The antibody fragment covers a patch of helices and loops on the bromodomain of human bromodomain testis-specific protein, where aromatic and aliphatic side chains lie among charged ones.

Target: VKVTEQLRHCSEILKEMLAKKHFSYAWPFYNPVDVNALGLHNYYDVVKNPMDLGTIKEKMDNQEYKDAYKFAADVRLMFMNCYKYNPPDHEVVTMARMLQDVFETHFSKI

Starting antibody: VH: QVQLQESGPGLVKPSQTLSLTCSFSGFPLTSYFESVGWIRQPSGKGLEWLAHIYGNDRKYYNPSLKSRLTISKDTSKNQVSLKITSVTAADTAVYFCARILLLKAYVDSWGQGTLVTVSS VL: DIQMTQSTSSLSASVGDRVTITCRASQSGIYRINWYQQKPGKAVKLLIYWTDDLESGVPSRFSGSGSGTDYTLTISSLQQEDFATYFCQQFYNFRLTFGQGTKLEIK

A model of the two together, with the target as the first chain:
């Protein structure tokens, strides 16, 4: 079925984003933002819906995505949160752009 | 070749400010992905990260100590400095300077360490 | 806040033994753990990075493994020069977190 095959391809994209080849710019997105460790006083005022690759992986493993566009929405939310919260010259924004290029390149082939 | 060397006072009295300097060579500390920072080790204890500073002047501090710590750099002298205010005996430790690589997420080079004793 | 726990603070072994040192993360997540060796009078040395990659110049008897919350450093045939203290480390949310260390001593 087309939807089932698209979701399997989404799982492969997620595996690619977590591969060592991309570690240098992917690691900040592996787990939820730790507000206390980073001293981010206003994070939840700016970011209403936090998202990260670990959470996306859990949702994929629990079959919570009904189609590829729901998966892509979470991946893009993760990047948008980073762009919204951080100044454009922050190193994590550069890393987010690099990882998003990996995602969009692979997702465009679905 | 990357080298880092710590210098510090050796002995500091309680309640005073501890000042440490790291002199480094082999890289210019100008990029957003390289940092120099400080890690300490009390006698017989583990390693505790204190702070680090990137070439773009972005700074990160251990949250448990942040109110007492100030890190700064002087790029023209290839130096990074750390100040710790209101020291107590608990601040007695070997202090290491280290290069921390953002893109690797690890410490690639360590200094030899300098002992600082806080004693009356 | 992520803590790294090395439950064994000291470990005795003989030359030629296989030795395993463990490190546990305090919460579930996706991690790539680094390992360091510390000898008295010597600079601290990176051994293993990203869980299982060997740093240049490190003997092949050292290896790393693990996933989830549980990670190990293994020395397949212990040599005299391997008696040292070993630390695991995670870089998480731009901070460094170290395990308490495991001291490997001559039996």
């Amino acid at each position: 079925v087309k939807v089932t095959e698209q979701l399997r391809h989404c799982s492969e994209i997620l595996k690619e984003m977590l591969a060592k080849k991309h570690f240098s710019y992917a690691w900040p997105f592996y787990n939820p933002v730790d507000v206390n460790a980073l001293g981010l006083h206003n994070y939840y005022d700016v970011v209403k819906n936090p998202m990260d690759l670990g959470t996306i992986k859990e949702k994929m493993d629990n079959q919570e995505y009904k189609d590829a566009y729901k998966f892509a929405a979470d991946v893009r939310l993760m990047f948008m949160n980073c762009y919204k919260y951080n100044p454009p010259d922050h190193e994590v924004v550069t890393m987010a752009r690099m990882l998003q290029d990996v995602f969009e390149t692979h997702f465009s082939k679905i | 070749q990357v080298q880092l060397q710590e210098s510090g006072p050796g002995l500091v009295k309680p309640s005073q400010t501890l000042s440490l300097t790291c002199s480094f060579s082999g890289f210019p500390l100008t990029s957003y992905f390289e940092s120099v920072g400080w890690i300490r080790q009390p006698s017989g204890k583990g390693l505790e990260w204190l702070a680090h500073i990137y070439g773009n002047d972005r700074k990160y501090y251990n949250p448990s100590l942040k109110s007492r710590l100030t890190i700064s750099k002087d790029t023209s002298k290839n130096q990074v400095s750390l100040k710790i205010t209101s020291v107590t005996a608990a601040d007695t430790a070997v202090y290491f300077c280290a290069r921390i690589l953002l893109l690797k997420a690890y410490v690639d080079s360590w200094g030899q360490g300098t002992l600082v004793t806080v004693s009356s | 806040d992520i803590q790294m726990t090395q439950s064994t603070s000291s470990l005795s072994a003989s030359v030629g033994d296989r030795v395993t040192i463990t490190c546990r993360a305090s919460q579930s997540g996706i991690y790539r753990i680094n390992w360091y060796q510390q000898k008295p009078g010597k600079a601290v040395k990176l051994l293993i990075y990203w869980t299982d990659d060997l740093e240049s110049g490190v003997p092949s008897r050292f290896s790393g493994s693990g996933s989830g919350t549980d990670y190990t450093l293994t020395i397949s045939s212990l040599q005299q020069e391997d008696f040292a203290t070993y630390f695991c480390q995670q870089f998480y949310n731009f901070r460094l977190t170290f395990g308490q260390g495991t001291k490997l001593e001559i039996k």

All structures, and whether each change favors binding, are computed predictions that no experiment has checked. Numbering is sequential along each chain. Antibody residues are marked heavy-chain or light-chain, and all others belong to the target. Each trial modifies the template, the best design so far, and its mutations are kept only if it comes out ahead.

What happens with heavy-chain L103Q and K104I in CDR-H3, where the leucine meets S24 through packing and a backbone hydrogen bond, and the lysine grazes F23?

Result: The pair is predicted to weaken binding greatly. Glutamine still touches S24, but the hydrogen bond disappears and heavy-chain L102 stops packing against W27, suggesting a shifted loop.

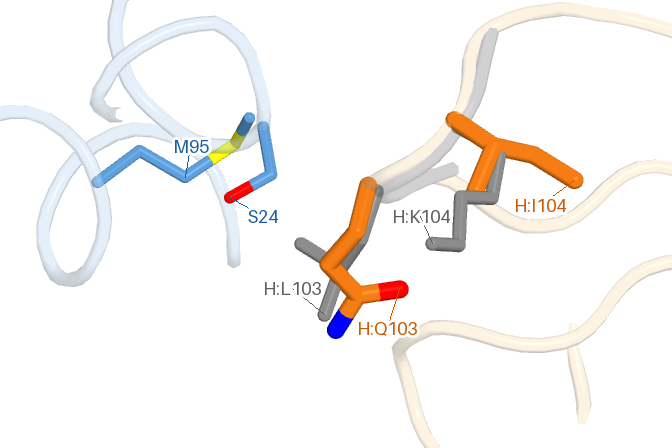
Heavy-chain L103Q and K104I near S24 and M95, with old side chains gray, new ones orange and target residues blue. These views use one predicted model apiece and draw its polar contacts as dashes; the text counts only contacts that most of the models share.

How do light-chain I30D and N93Y fare, when the isoleucine rests against L18, Y30 and G54, and the asparagine hydrogen-bonds to the D34 backbone?

Result: They come out behind in the prediction. Tyrosine bonds to the P28 backbone instead. Aspartate loses L18 and G54, and its charge probably suits this largely nonpolar spot poorly.

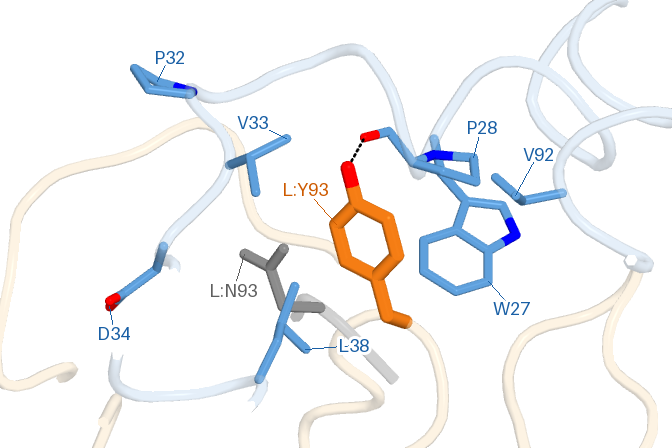
Light-chain N93Y among P28, D34 and L38.

What about heavy-chain E34I with light-chain F91M and N93D? The glutamate has no lasting target contact, the phenylalanine touches W27, and the asparagine meets D34 and L38.

Result: This combination is predicted to strengthen binding and becomes the template. Isoleucine stays off the target, methionine keeps W27, and aspartate touches V33 and L38 while bonding to the D34 backbone. Light-chain R95 gains a salt bridge to D34, which may contribute, though no single mutation can be credited.

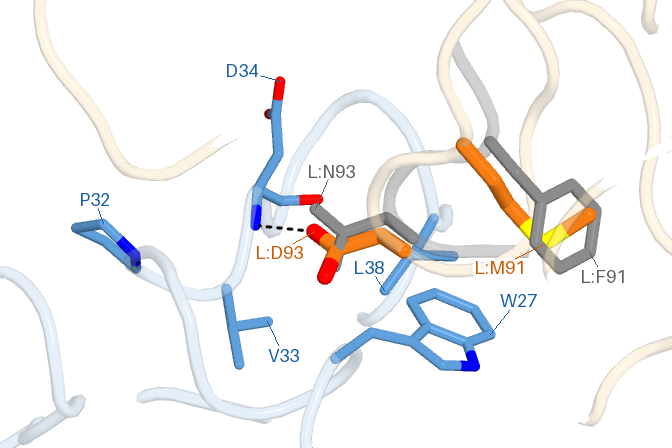
Light-chain N93D and F91M beside W27, V33, D34 and L38.

What follows from heavy-chain Y54K and L102M with light-chain D53Y? The tyrosine brushes E91, the leucine contacts W27, E91 and M95, and the aspartate forms a salt bridge with K20.

Result: By the model, this variant is far less likely to bind. It has no reliable placement, so contacts cannot explain the result.

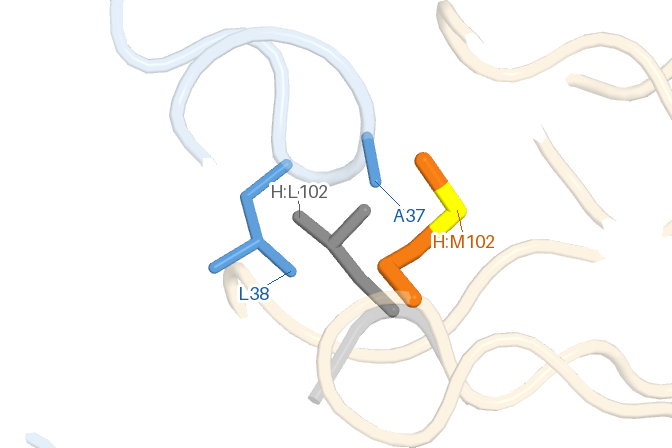
Heavy-chain L102M near A37 and L38, with the old binder laid onto the new pose.

How does the template respond to heavy-chain Y54L with light-chain R32I and Y92R? The heavy-chain tyrosine skims E91, the arginine contacts K20, F23, Y30 and the L18 backbone, and the light-chain tyrosine meets N31 and the P32 backbone.

Result: The mutations are expected to help, and all are kept. Leucine packs against E91, isoleucine lies against F23, W27 and Y30, and the new arginine preserves the N31 and P32 contacts. A nonpolar side chain plausibly suits the aromatic cluster, although its effect is not isolated.

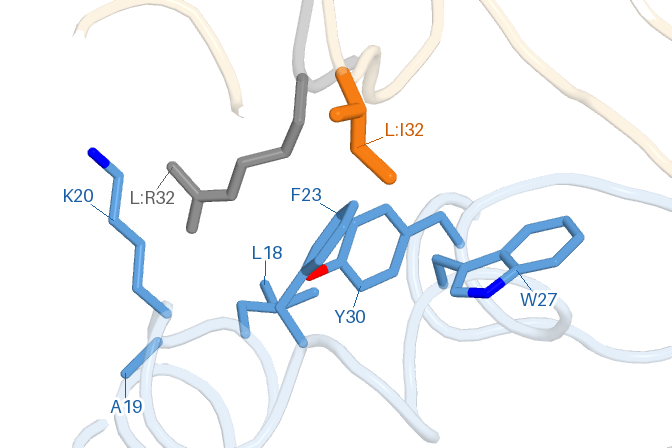
Light-chain R32I beside L18, K20, F23, W27 and Y30.

What do heavy-chain R58A and light-chain M91F and R92W do? The heavy-chain arginine touches H90 and pairs with E91, the methionine contacts W27, and the light-chain arginine meets N31 and P32.

Result: Much weaker binding is predicted. The model cannot place the antibody with confidence, so blaming the removed E91 salt bridge remains a guess.

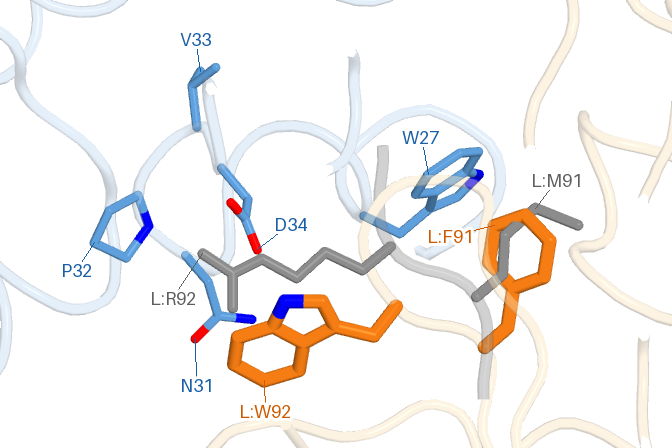
Light-chain R92W and M91F near W27, N31 and P32.

And heavy-chain Y32E and K104D with light-chain D93N? The tyrosine and lysine only brush E91 and F23, respectively, while the aspartate touches L38 and bonds to the D34 backbone.

Result: These are expected to hurt badly. Asparagine loses that bond, and light-chain R95 loses its salt bridge. The new glutamate lies against E91, where like charges probably repel.

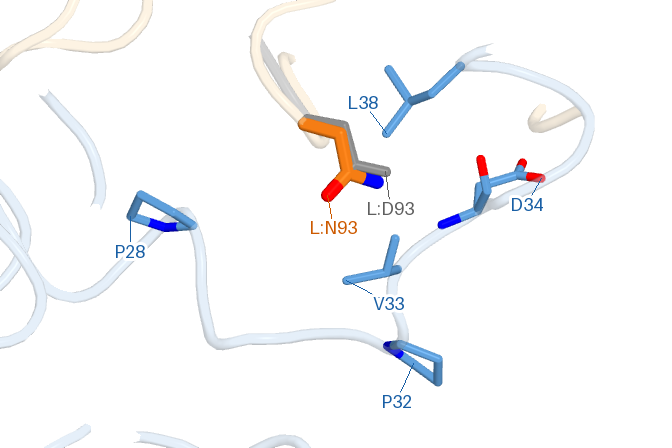
Light-chain D93N near D34 and L38.

Where do heavy-chain Y32M and A105I lead, given that the tyrosine scarcely reaches E91 and the alanine sits against F23 and W27?

Result: The pair comes out ahead in the prediction and joins the template. Methionine packs against E91, isoleucine retains both aromatic contacts, and heavy-chain N56 regains a hydrogen bond to E91. Either replacement may fill its space more snugly.

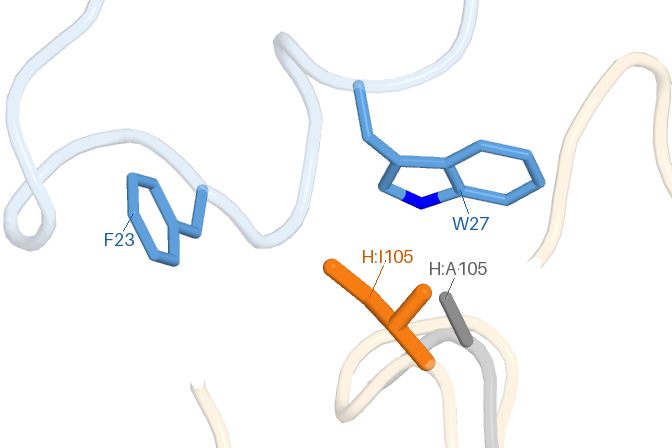
Heavy-chain A105I beside F23 and W27.

What if light-chain R92Y and D93N restore the starting residues? The arginine contacts N31 and P32, and the aspartate D34 and L38.

Result: The model makes binding less likely. Both replacements keep those partners, and a close pairing of negative charges disappears, so the contacts do not explain the decline.

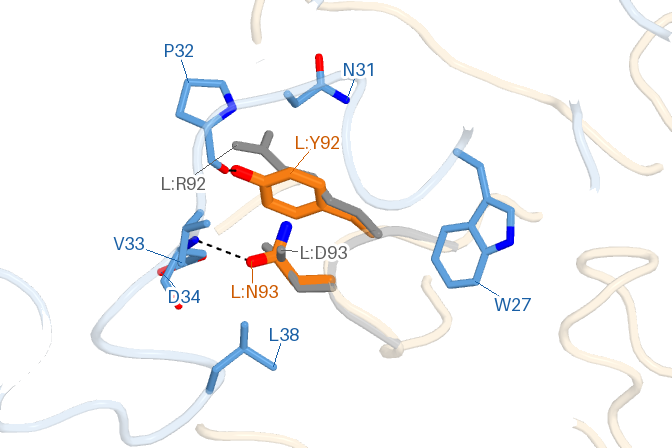
Light-chain D93N and R92Y near N31, P32, D34 and L38.

How do heavy-chain M32N, N56Y and I105F compare? The methionine packs against E91, the asparagine hydrogen-bonds to it, and the isoleucine spans F23 and W27.

Result: They fall far behind in the prediction. Tyrosine bonds to E91, but the new asparagine hardly reaches it, and phenylalanine loses F23. Lost packing may outweigh the added hydrogen bonding.

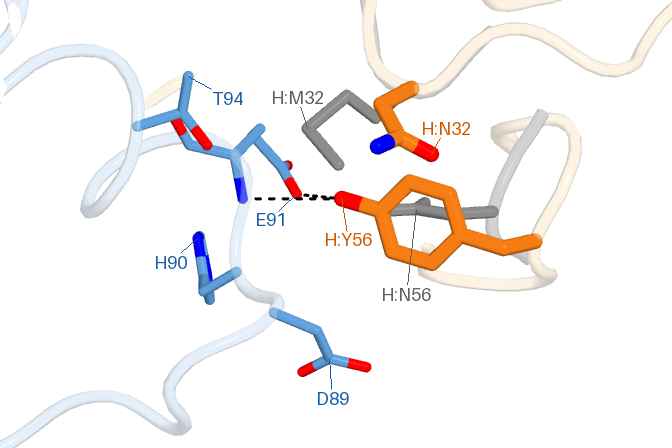
Heavy-chain N56Y and M32N around H90, E91 and T94.

What comes of heavy-chain F33N and light-chain W50L, where the phenylalanine covers T94 and M95 and the tryptophan meets F23?

Result: Binding is predicted to weaken sharply. Leucine still touches F23, but asparagine makes no stable contact, and neighboring heavy-chain residues release E91. The phenylalanine ring may brace this side of the interface.

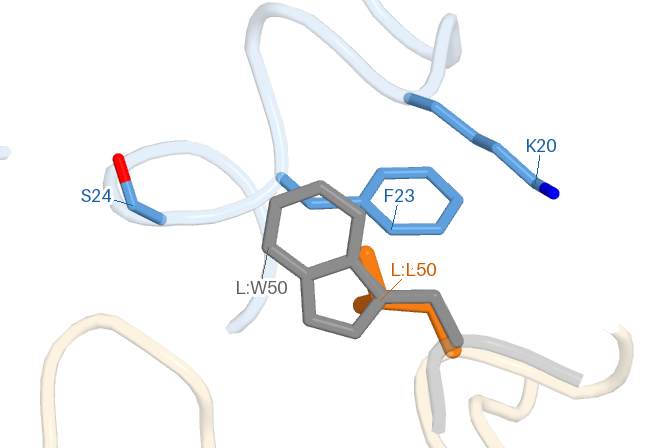
Light-chain W50L near K20, F23 and S24.

What about heavy-chain L54H with light-chain W50Y and R95W? The leucine touches E91, the tryptophan F23, and the arginine both A37 and, through a salt bridge, D34.

Result: The set is expected to hurt considerably. Histidine hydrogen-bonds to E91, tyrosine keeps F23, and the new tryptophan keeps A37. Losing the D34 charge pair is one plausible cost.

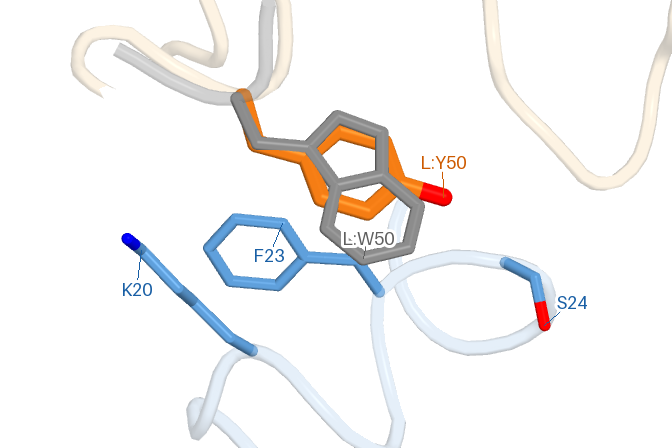
Light-chain W50Y near K20, F23 and S24.

How do heavy-chain P28S, I105P and V107I fare, when only the old isoleucine steadily touches the target, at F23 and W27?

Result: The prediction puts them behind the template. The new proline touches W27 alone, and heavy-chain L103 loses its backbone bond to S24, perhaps because proline reshapes CDR-H3.

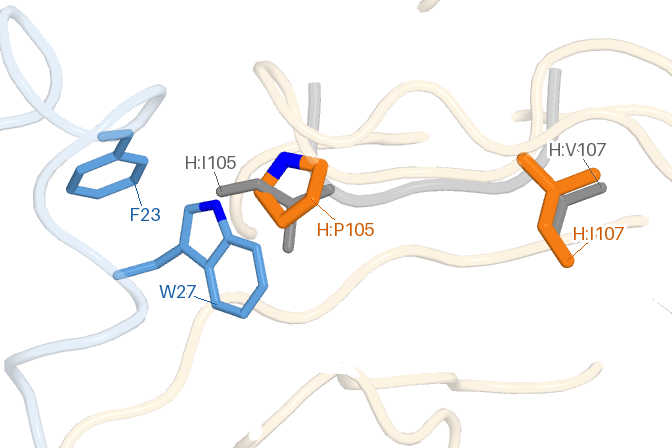
Heavy-chain I105P and V107I with F23 and W27.

What is the effect of heavy-chain M32R and R58K with light-chain I30T? The methionine touches E91, the arginine forms salt bridges with D89 and E91, and the isoleucine covers L18, Y30 and G54.

Result: Binding becomes much less likely, by the model. The new arginine bonds to T94 and the D89 backbone, but lysine makes neither salt bridge, and threonine loses L18 and G54. Those losses probably dominate.

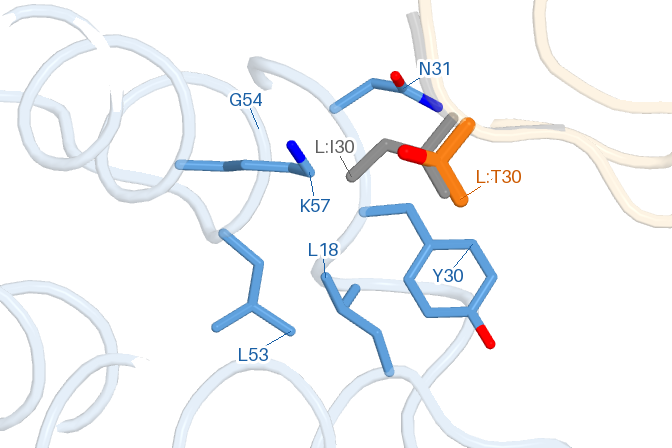
Light-chain I30T among L18, Y30, N31 and G54.

What happens with heavy-chain F33W and light-chain M91Y and R92N? The phenylalanine contacts T94 and M95, the methionine W27, and the arginine N31 and P32.

Result: A large weakening is predicted. Tryptophan adds E91 and tyrosine keeps W27, but asparagine loses the P32 backbone bond. Light-chain F94 leaves P28 and M95, possibly displaced by the larger rings.

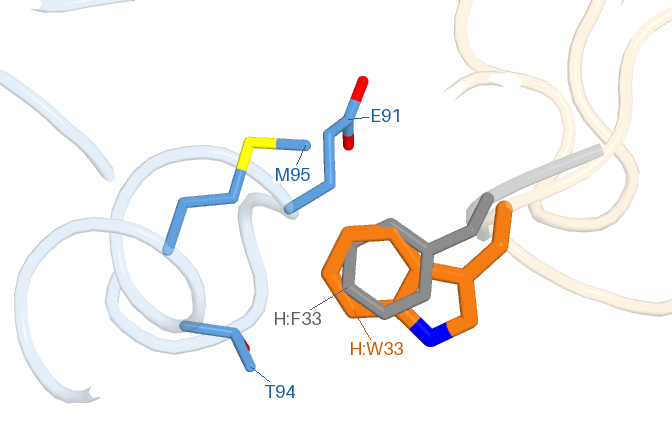
Heavy-chain F33W beside E91, T94 and M95.

And heavy-chain F33I and I105L with light-chain D52Y? The phenylalanine rests on T94 and M95, the isoleucine on F23 and W27, and the aspartate pairs with K20.

Result: This variant trails far behind in the prediction. The new isoleucine and tyrosine lack lasting contacts, and leucine keeps only W27. Shape seems to matter beyond hydrophobicity, though the missing salt bridge may also count.

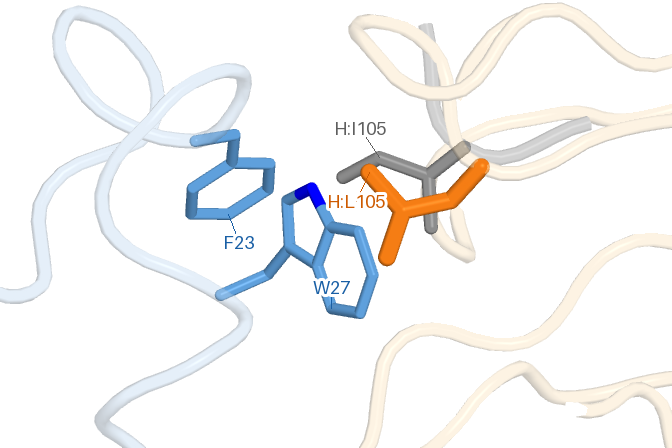
Heavy-chain I105L beside F23 and W27.

What do heavy-chain M32P, L102A and I105A change? The methionine touches E91, the leucine's backbone bonds to W27, and the isoleucine contacts F23 and W27.

Result: They are expected to hurt substantially. The alanines preserve those contacts, but proline only grazes E91, and heavy-chain F33 loses M95. Smaller side chains may leave the interface loosely filled.

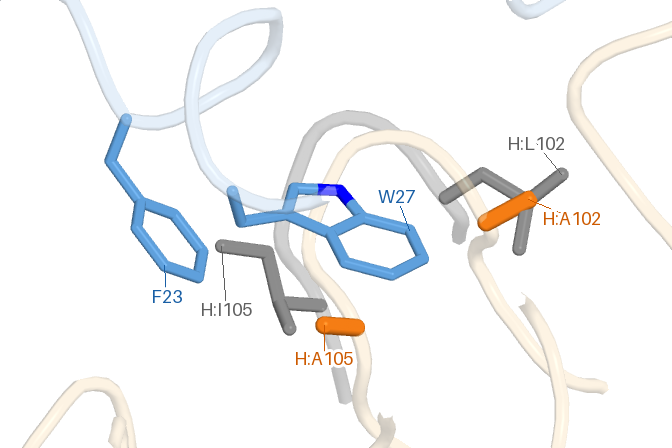
Heavy-chain I105A and L102A near F23 and W27.

How do heavy-chain L54S and light-chain M91F and D93N fare? The leucine contacts E91, the methionine W27, and the aspartate L38 and the D34 backbone.

Result: The model finds binding far less likely. Phenylalanine keeps W27, but serine hardly reaches E91 and asparagine loses the D34 bond, so both sites may loosen.

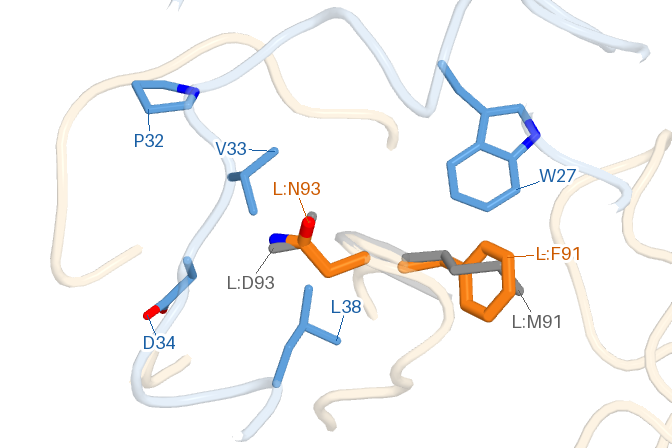
Light-chain D93N and M91F near W27, D34 and L38.

The best design overall carries heavy-chain Y32M, E34I, Y54L and A105I with light-chain R32I, F91M, Y92R and N93D. It comes out far ahead of the start in the prediction, with a confidently modelled interface.

Its sequence: VH: QVQLQESGPGLVKPSQTLSLTCSFSGFPLTSMFISVGWIRQPSGKGLEWLAHILGNDRKYYNPSLKSRLTISKDTSKNQVSLKITSVTAADTAVYFCARILLLKIYVDSWGQGTLVTVSS VL: DIQMTQSTSSLSASVGDRVTITCRASQSGIYIINWYQQKPGKAVKLLIYWTDDLESGVPSRFSGSGSGTDYTLTISSLQQEDFATYFCQQMRDFRLTFGQGTKLEIK

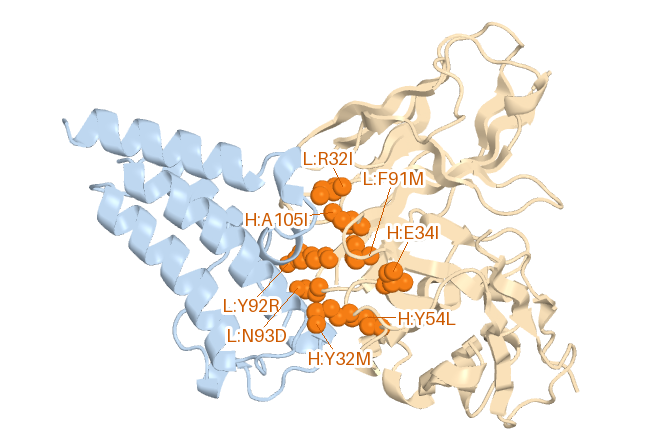
The final complex, with the target pale blue, the antibody pale orange and side chains that differ from the start as orange spheres.

What, then, does this target want from a binder?

Because mutations come in groups, each preference is an inference. Around F23, W27 and Y30, the predictions favor fitted nonpolar side chains: light-chain I30, I32, W50 and M91, and heavy-chain I105. Along E91, T94 and M95, they favor packing from heavy-chain M32, F33 and L54 and light-chain F94.

They also favor complementary charges, with heavy-chain R58 facing D89 and E91, light-chain R95 facing D34, and light-chain D52 and D53 facing K20. Hydrogen bonds involving backbone atoms link heavy-chain L102 and L103 to W27 and S24, and light-chain R92 and D93 to P32 and D34.

The predictions disfavor combinations that remove those salt bridges, make light-chain I30 polar, replace heavy-chain F33 or put an acid against E91. At heavy-chain position 105, phenylalanine, proline and leucine all miss F23, so the favored side chain has both nonpolar chemistry and the shape to reach both rings.